# Mutating a nanobody against a Tannerellaceae monooxygenase

The target is an antibiotic biosynthesis monooxygenase from Tannerellaceae.

Target sequence: MTSCNGNAQPAEQTETKEAPAPKKEKKTIVCRAVVKDGQQAAFTEVAHKLVEATRQEPGNVSYNLYQSPFDSTMFIFYEEYKDEAAFNAHANSEHFKAFSSAIPDMLAEELNIEQF

Starting nanobody, numbered sequentially along the chain: EVQLQASGGGLVQAGGSLRLSCAASGRRFSLFIMAWFRQAPGKEREFVTAINWLTDETSYTDSVKGRFTISRDNAKNTVYLEMNSLKPEDTAVYYCATGHSGNRDDADRESEYNYWGQGTQVTVSS

In silico complex, binder last:
Amino acid sequence: MTSCNGNAQPAEQTETKEAPAPKKEKKTIVCRAVVKDGQQAAFTEVAHKLVEATRQEPGNVSYNLYQSPFDSTMFIFYEEYKDEAAFNAHANSEHFKAFSSAIPDMLAEELNIEQF
Amino acid sequence: EVQLQASGGGLVQAGGSLRLSCAASGRRFSLFIMAWFRQAPGKEREFVTAINWLTDETSYTDSVKGRFTISRDNAKNTVYLEMNSLKPEDTAVYYCATGHSGNRDDADRESEYNYWGQGTQVTVSS
Repeated sequence: MTSCNGNAQPAEQTETKEAPAPKKEKKTIVCRAVVKDGQQAAFTEVAHKLVEATRQEPGNVSYNLYQSPFDSTMFIFYEEYKDEAAFNAHANSEHFKAFSSAIPDMLAEELNIEQF
Repeated sequence: EVQLQASGGGLVQAGGSLRLSCAASGRRFSLFIMAWFRQAPGKEREFVTAINWLTDETSYTDSVKGRFTISRDNAKNTVYLEMNSLKPEDTAVYYCATGHSGNRDDADRESEYNYWGQGTQVTVSS
């Protein structure tokens, strides 16, 4: 006995040569920073400017910075964007460039950036 | 301070292929864009291609589109340039460079890159 027929038509994919569009799903970023001891205030000052500017982005859903109550050198950014294109706009922004340029001498280790 | 080591250059006949590598070592804090530039004898250094490893966005100068491909291997802290269908006009010293962030409109500007490798020679004979 043969399997069911009848319906048929899987949507035929037309092959295209265009680059893939960024995803449209909500984008979550967790960025962990460990700063050098004594650099917490300087880091927070620069990070505060980043937080304020990022929250003005049309595609930013939320942007929060937290400091560990048990180790003041440890920080986490919890970030939500409407989609991948919104995150790409953030990553290409002048305020992200300013932040990323200002912090290398404050960091004890490389930023850990996880994208979900 | 980050150090960049470019390698993989050499002599190849027109129509051939090469793969360049740029390995990064040392402190790489907040360096999110990597690029290749090239300088032919008697000419100014020019942009070839760049990649933003946060967004995976790439850009290419027009003369290499469809022939060259930039890619990255995060585990090795290495960026690659696959060069196919090479032409004599591709003969140059190829330099890799890295910077903190990439505004996509400025990726072709040398001022966006804070650290540069020593370069590797590519020679394409006819």

All structures and binding changes here are computed predictions, not measurements.

## 1. S30E/G102R

With S30E/G102R in place, the binder is predicted to fall far short of the starting design, which remains the incumbent. Binder S30, in CDR1, rests against target S100, while G102, in CDR3, grazes target A91 and N92. Long, charged replacements may crowd these sites, but the mutant cannot be placed reliably and neither mutation can be singled out.

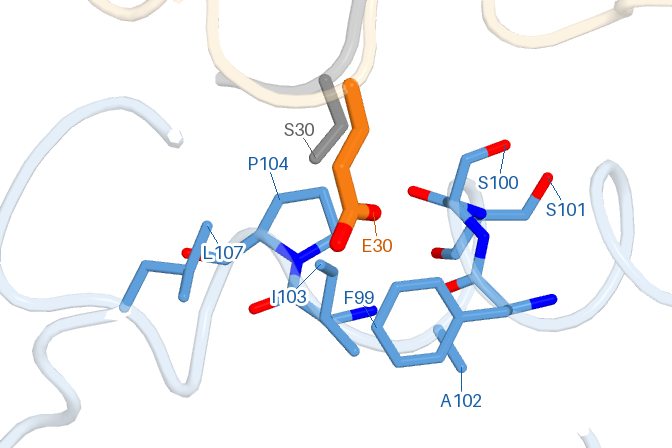
S30E overlaid on the incumbent's pose near target S100, I103 and P104, with the old side chain gray, the new one orange and target residues blue. Dashes in these pictures mark polar contacts in a single prediction; some don't hold up in repeat predictions, and the text doesn't count them.

## 2. S30V/H100Q/R104Y

S30V/H100Q/R104Y pushes predicted binding sharply downward, leaving no trustworthy pose. In the incumbent, H100 lies against the target's helical S100, S101 and P104, and the R104 backbone hydrogen-bonds to target N92. Losing the histidine ring or putting a branched valine beside target S100 could spoil this fit.

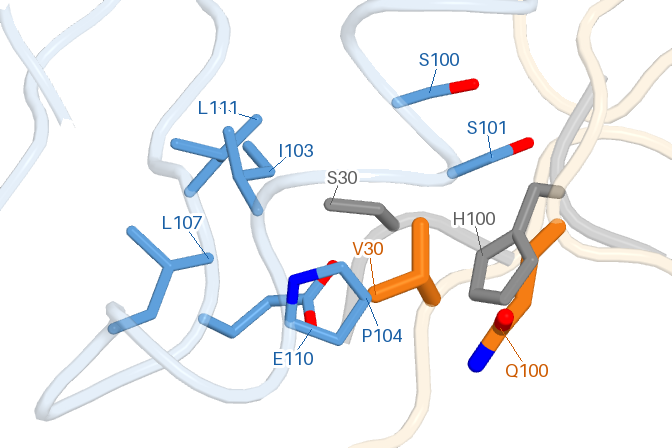
S30V/H100Q overlaid on the incumbent's pose near target S100, S101 and P104.

## 3. F29L

With F29L, the binder is expected to bind more avidly, and this design becomes the incumbent. In CDR1, leucine keeps phenylalanine's packing against target P104, L107, E109 and E110, giving up A108. The pose shifts: binder N103 gains a hydrogen bond to the target N92 backbone, and binder D106 a salt bridge to target K97. The benefit may come from this resettling of CDR3.

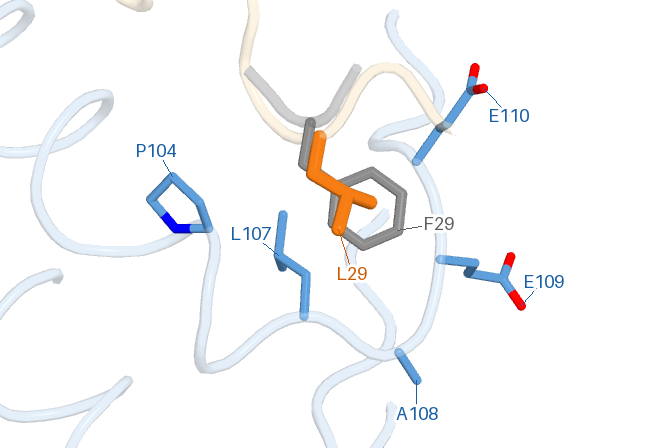
F29L beside target P104 and L107 through E110.

## 4. L29Y/N103P

L29Y/N103P is modelled as affinity-enhancing, and both mutations are carried forward. Y29 retains leucine's packing and adds a hydrogen bond from its own backbone to target E110. In CDR3, proline gives up asparagine's hydrogen bonds to target N92 and E94 but packs against E94, perhaps stiffening the loop. Binder S101 now meets target F96 and hydrogen-bonds to the target A91 backbone. Either mutation could supply the gain.

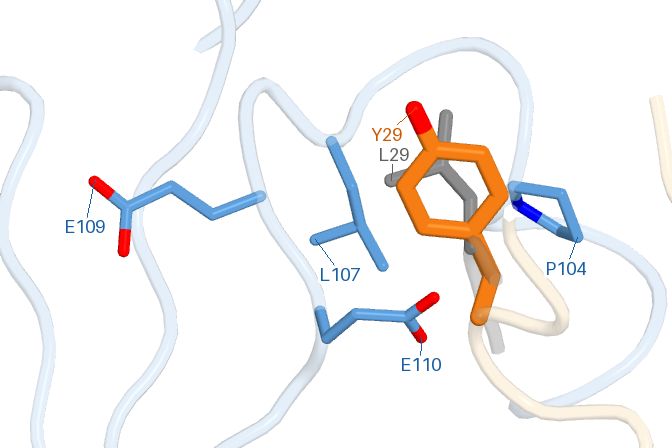
L29Y beside target P104, L107, E109 and E110.

## 5. Y29L/S101I/P103N

Upon Y29L/S101I/P103N, the complex is predicted to form far less readily, so design 4 stays. L29 loses the backbone bond to target E110, N103 only brushes target N92 and E94, and I101 holds neither of serine's contacts with target A91 and F96. The two reversions undo the previous gain, but the larger drop suggests that bulky isoleucine also fits poorly.

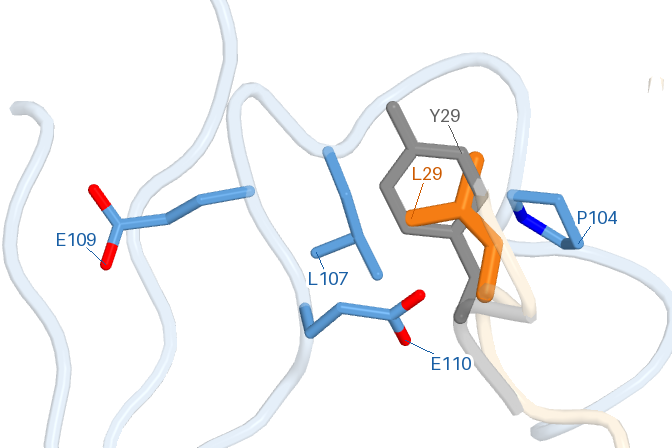
Y29L beside target P104, L107, E109 and E110.

## 6. R27Y/F32A/L54F

R27Y/F32A/L54F is worth a look because it severely impairs predicted binding. In the incumbent, R27 hydrogen-bonds to the target A108 backbone, F32 packs against target F96 and I113, and L54, in CDR2, also meets F96. Alanine probably leaves a gap at this hydrophobic patch, while phenylalanine at 54 may crowd it. No dependable pose confirms either idea.

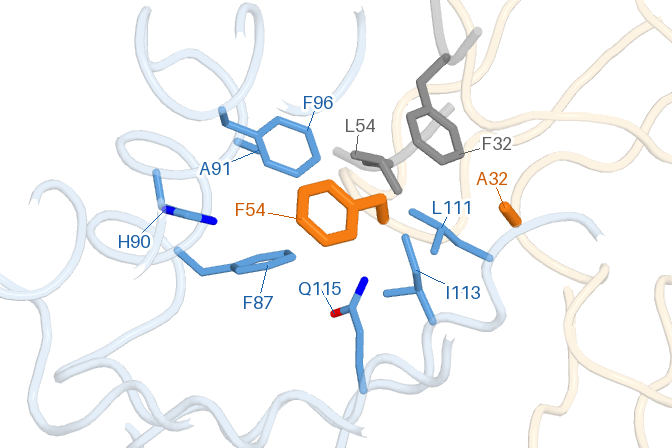
F32A/L54F near target F87, F96, I113 and Q115.

## 7. W53L/S101A/G102S

With W53L/S101A/G102S in place, the binder is predicted to outbind the incumbent, and it takes over. A101 loses serine's hydrogen bond to target A91, but stays against F96 and bonds through its backbone to target S100. A small side chain seems sufficient here. S102, like glycine, only skims the target, and CDR2 position 53 makes no lasting contact before or after.

As the pose shifts, binder R28 and Y29 lose their backbone bonds to target E110. In exchange, R28 forms a salt bridge with E110 and Y29 hydrogen-bonds to the target A108 backbone. No single mutation can take the credit.

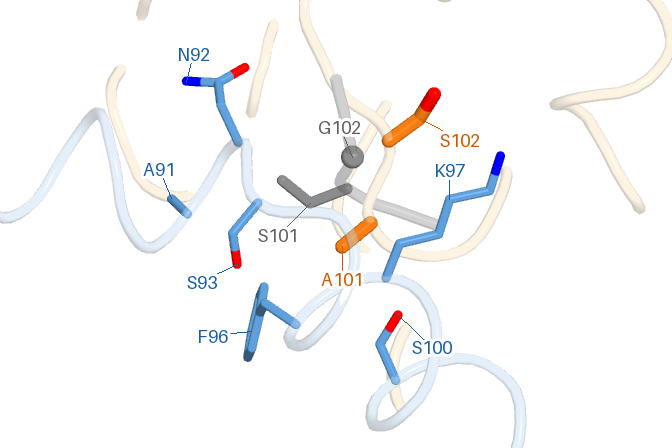
S101A/G102S near target N92, F96, K97 and S100.

## 8. R28E/L54S/E57V

R28E/L54S/E57V drives predicted binding far downward, with no reliable pose. Each mutation plausibly costs something. Glutamate at 28 turns attraction to target E110 into repulsion. Serine is too small and polar to replace L54 against target F87, F96 and I113, and valine's side chain cannot make E57's hydrogen bond to target N92.

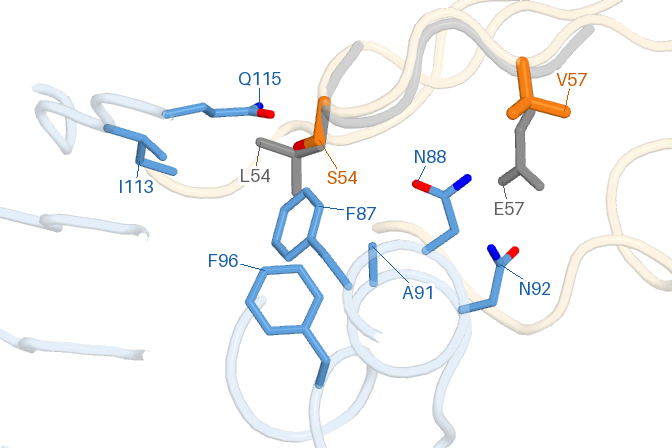
L54S/E57V overlaid on the incumbent's pose near target F87, N88, N92 and F96.

## 9. F32K/T55H

With F32K/T55H, the binder is expected to bind much less avidly, and its placement becomes uncertain. F32 covers target F96, S100 and I113, a largely nonpolar surface where burying lysine's charge is probably costly. Histidine may also be too large where T55, in CDR2, meets target N88.

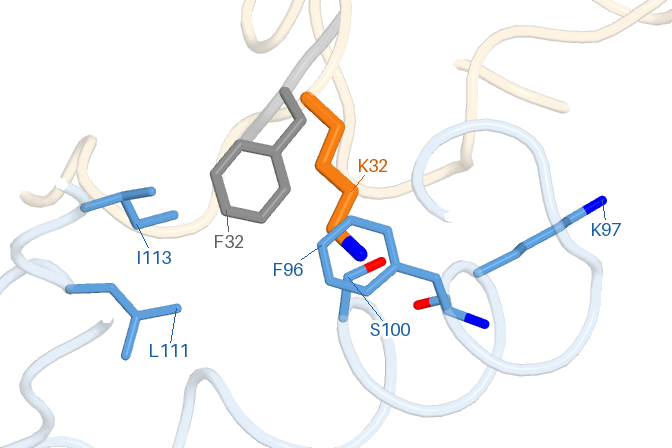
F32K overlaid on the incumbent's pose near target F96, S100 and I113.

## 10. Y29R/L54F/A101V

Y29R/L54F/A101V is modelled as strongly affinity-reducing, and yields no convincing pose. Flexible, charged arginine replaces a ring lying along target P104 and the L107–E110 loop. The other mutations enlarge binder side chains that both touch target F96. Crowding there would agree with designs 5 and 6, though it remains an inference.

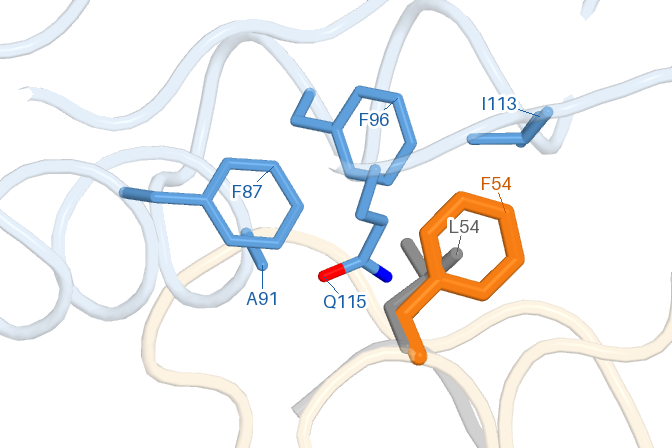
L54F overlaid on the incumbent's pose near target F87, F96 and I113.

## 11. Y29D/L54S

Upon Y29D/L54S, the computed complex forms far less readily and has no dependable geometry. Aspartate offers little of tyrosine's packing surface and would bring negative charge near target E109 and E110. Serine again removes leucine's hydrophobic bulk from target F87, F96 and I113. Both may contribute.

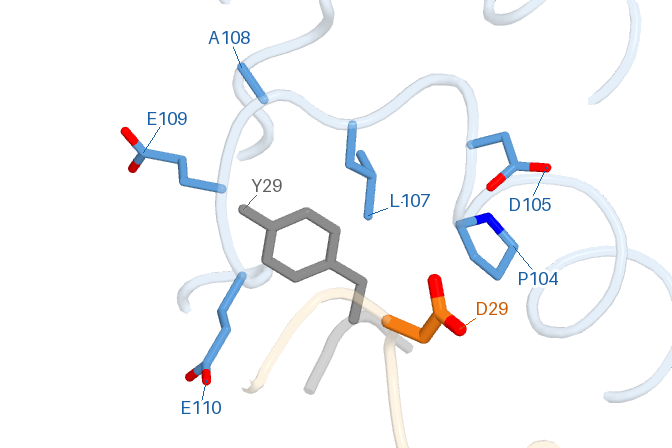
Y29D overlaid on the incumbent's pose near target P104, E109 and E110.

## 12. F32M

F32M deserves a look because, alone, it greatly impairs predicted binding. Methionine still touches target F96 and S100 but loses I113. The binder shifts, Y29 and S30 both lose packing against target P104, and new contacts elsewhere do not compensate. Hydrophobicity is apparently not enough: the site seems to need the broad, rigid ring.

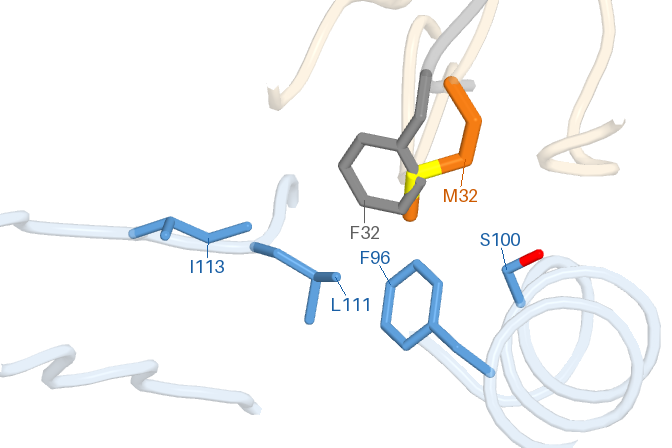
F32M beside target F96, S100, L111 and I113.

## 13. S102Y

With S102Y in place, the binder is predicted to underperform the incumbent by a wide margin. Serine lightly brushes target N92 and K97, and tyrosine only N92. The neighbors suffer more: binder A101 and R104 lose their backbone bonds to target S100 and N92, respectively, and binder P103 loses its packing against N92. A large ring probably disturbs how CDR3 sits.

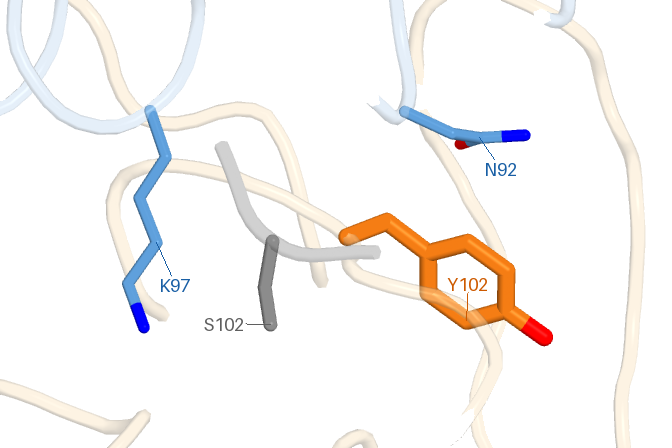
S102Y beside target N92 and K97.

## 14. L54M/T55V/R104K

L54M/T55V/R104K pushes predicted binding downward, so design 7 stays. M54 keeps target F87, F96 and the backbone bond to Q115, but trades I113 for A91. V55 adds target F87 and A91 to its N88 contact, and K104 preserves the backbone bond to target N92. Meanwhile, binder S30 and E57 lose packing against target S100 and N88, respectively. The losses may outweigh the new packing, though the contacts do not identify a culprit.

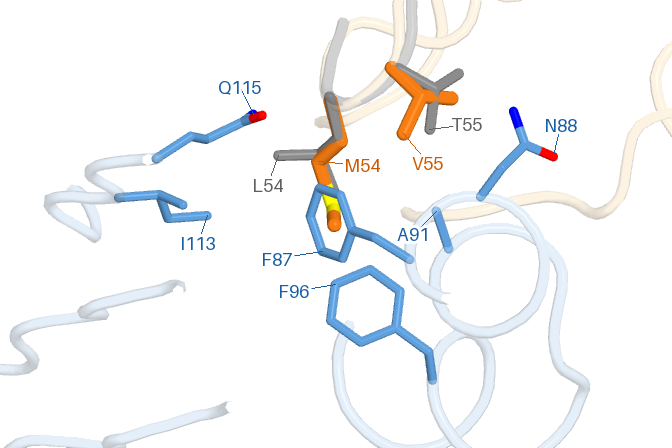
L54M/T55V near target F87, N88, A91, F96 and I113.

## 15. N52Y/L54A/D106Y

With N52Y/L54A/D106Y, the binder is expected to bind far less avidly and cannot be positioned with confidence. Alanine probably underfills L54's hydrophobic site, while tyrosine may not fit where N52 grazes target A91 and N92. Any benefit from removing binder D106's negative charge near target E94 is hidden.

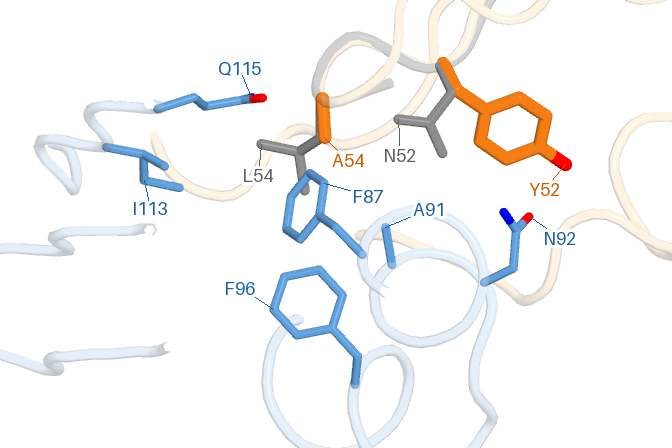
N52Y/L54A overlaid on the incumbent's pose near target F87, A91, N92 and F96.

## What this target wants

Design 7 is the best overall. It carries F29Y/W53L/S101A/G102S/N103P and is predicted to bind far better than the start, with a confidently modelled interface.

Its sequence: EVQLQASGGGLVQAGGSLRLSCAASGRRYSLFIMAWFRQAPGKEREFVTAINLLTDETSYTDSVKGRFTISRDNAKNTVYLEMNSLKPEDTAVYYCATGHASPRDDADRESEYNYWGQGTQVTVSS

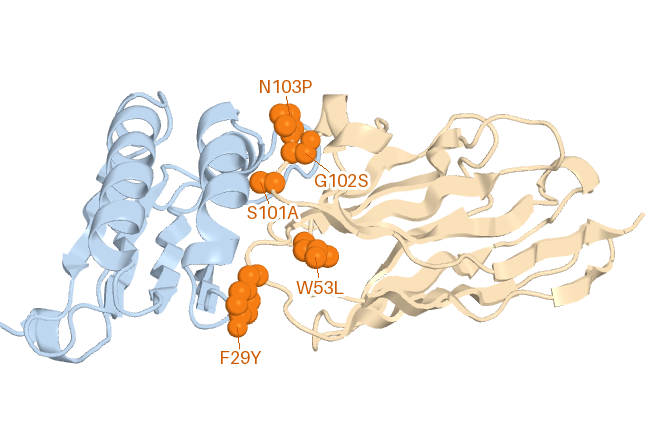
The final complex, with the target pale blue, the binder pale orange and side chains that differ from the start as orange spheres.

The predictions favor covering the target's hydrophobic F87, F96 and I113 with binder F32 and L54. The case for phenylalanine at 32 rests on a single-mutation comparison, whereas L54 is only ever replaced alongside other residues. Against target P104 and the L107–E110 loop, they favor an uncharged packing residue at binder position 29, such as tyrosine or leucine.

In CDR3, the favored arrangement is small residues at 101 and 102 followed by proline, with backbone hydrogen bonds to target S100 and N92. Polar contacts complete the modelled interface: binder R28 pairs with target E110, binder E112 with target K97, and binder E57 with target N92.

The predictions most directly discourage losing the ring at binder position 32 or adding one at 102. Less certainly, because the mutations come in combination, they argue against charge at 29, reversed charge at 28, larger residues at 30 or 101, and replacing leucine at 54.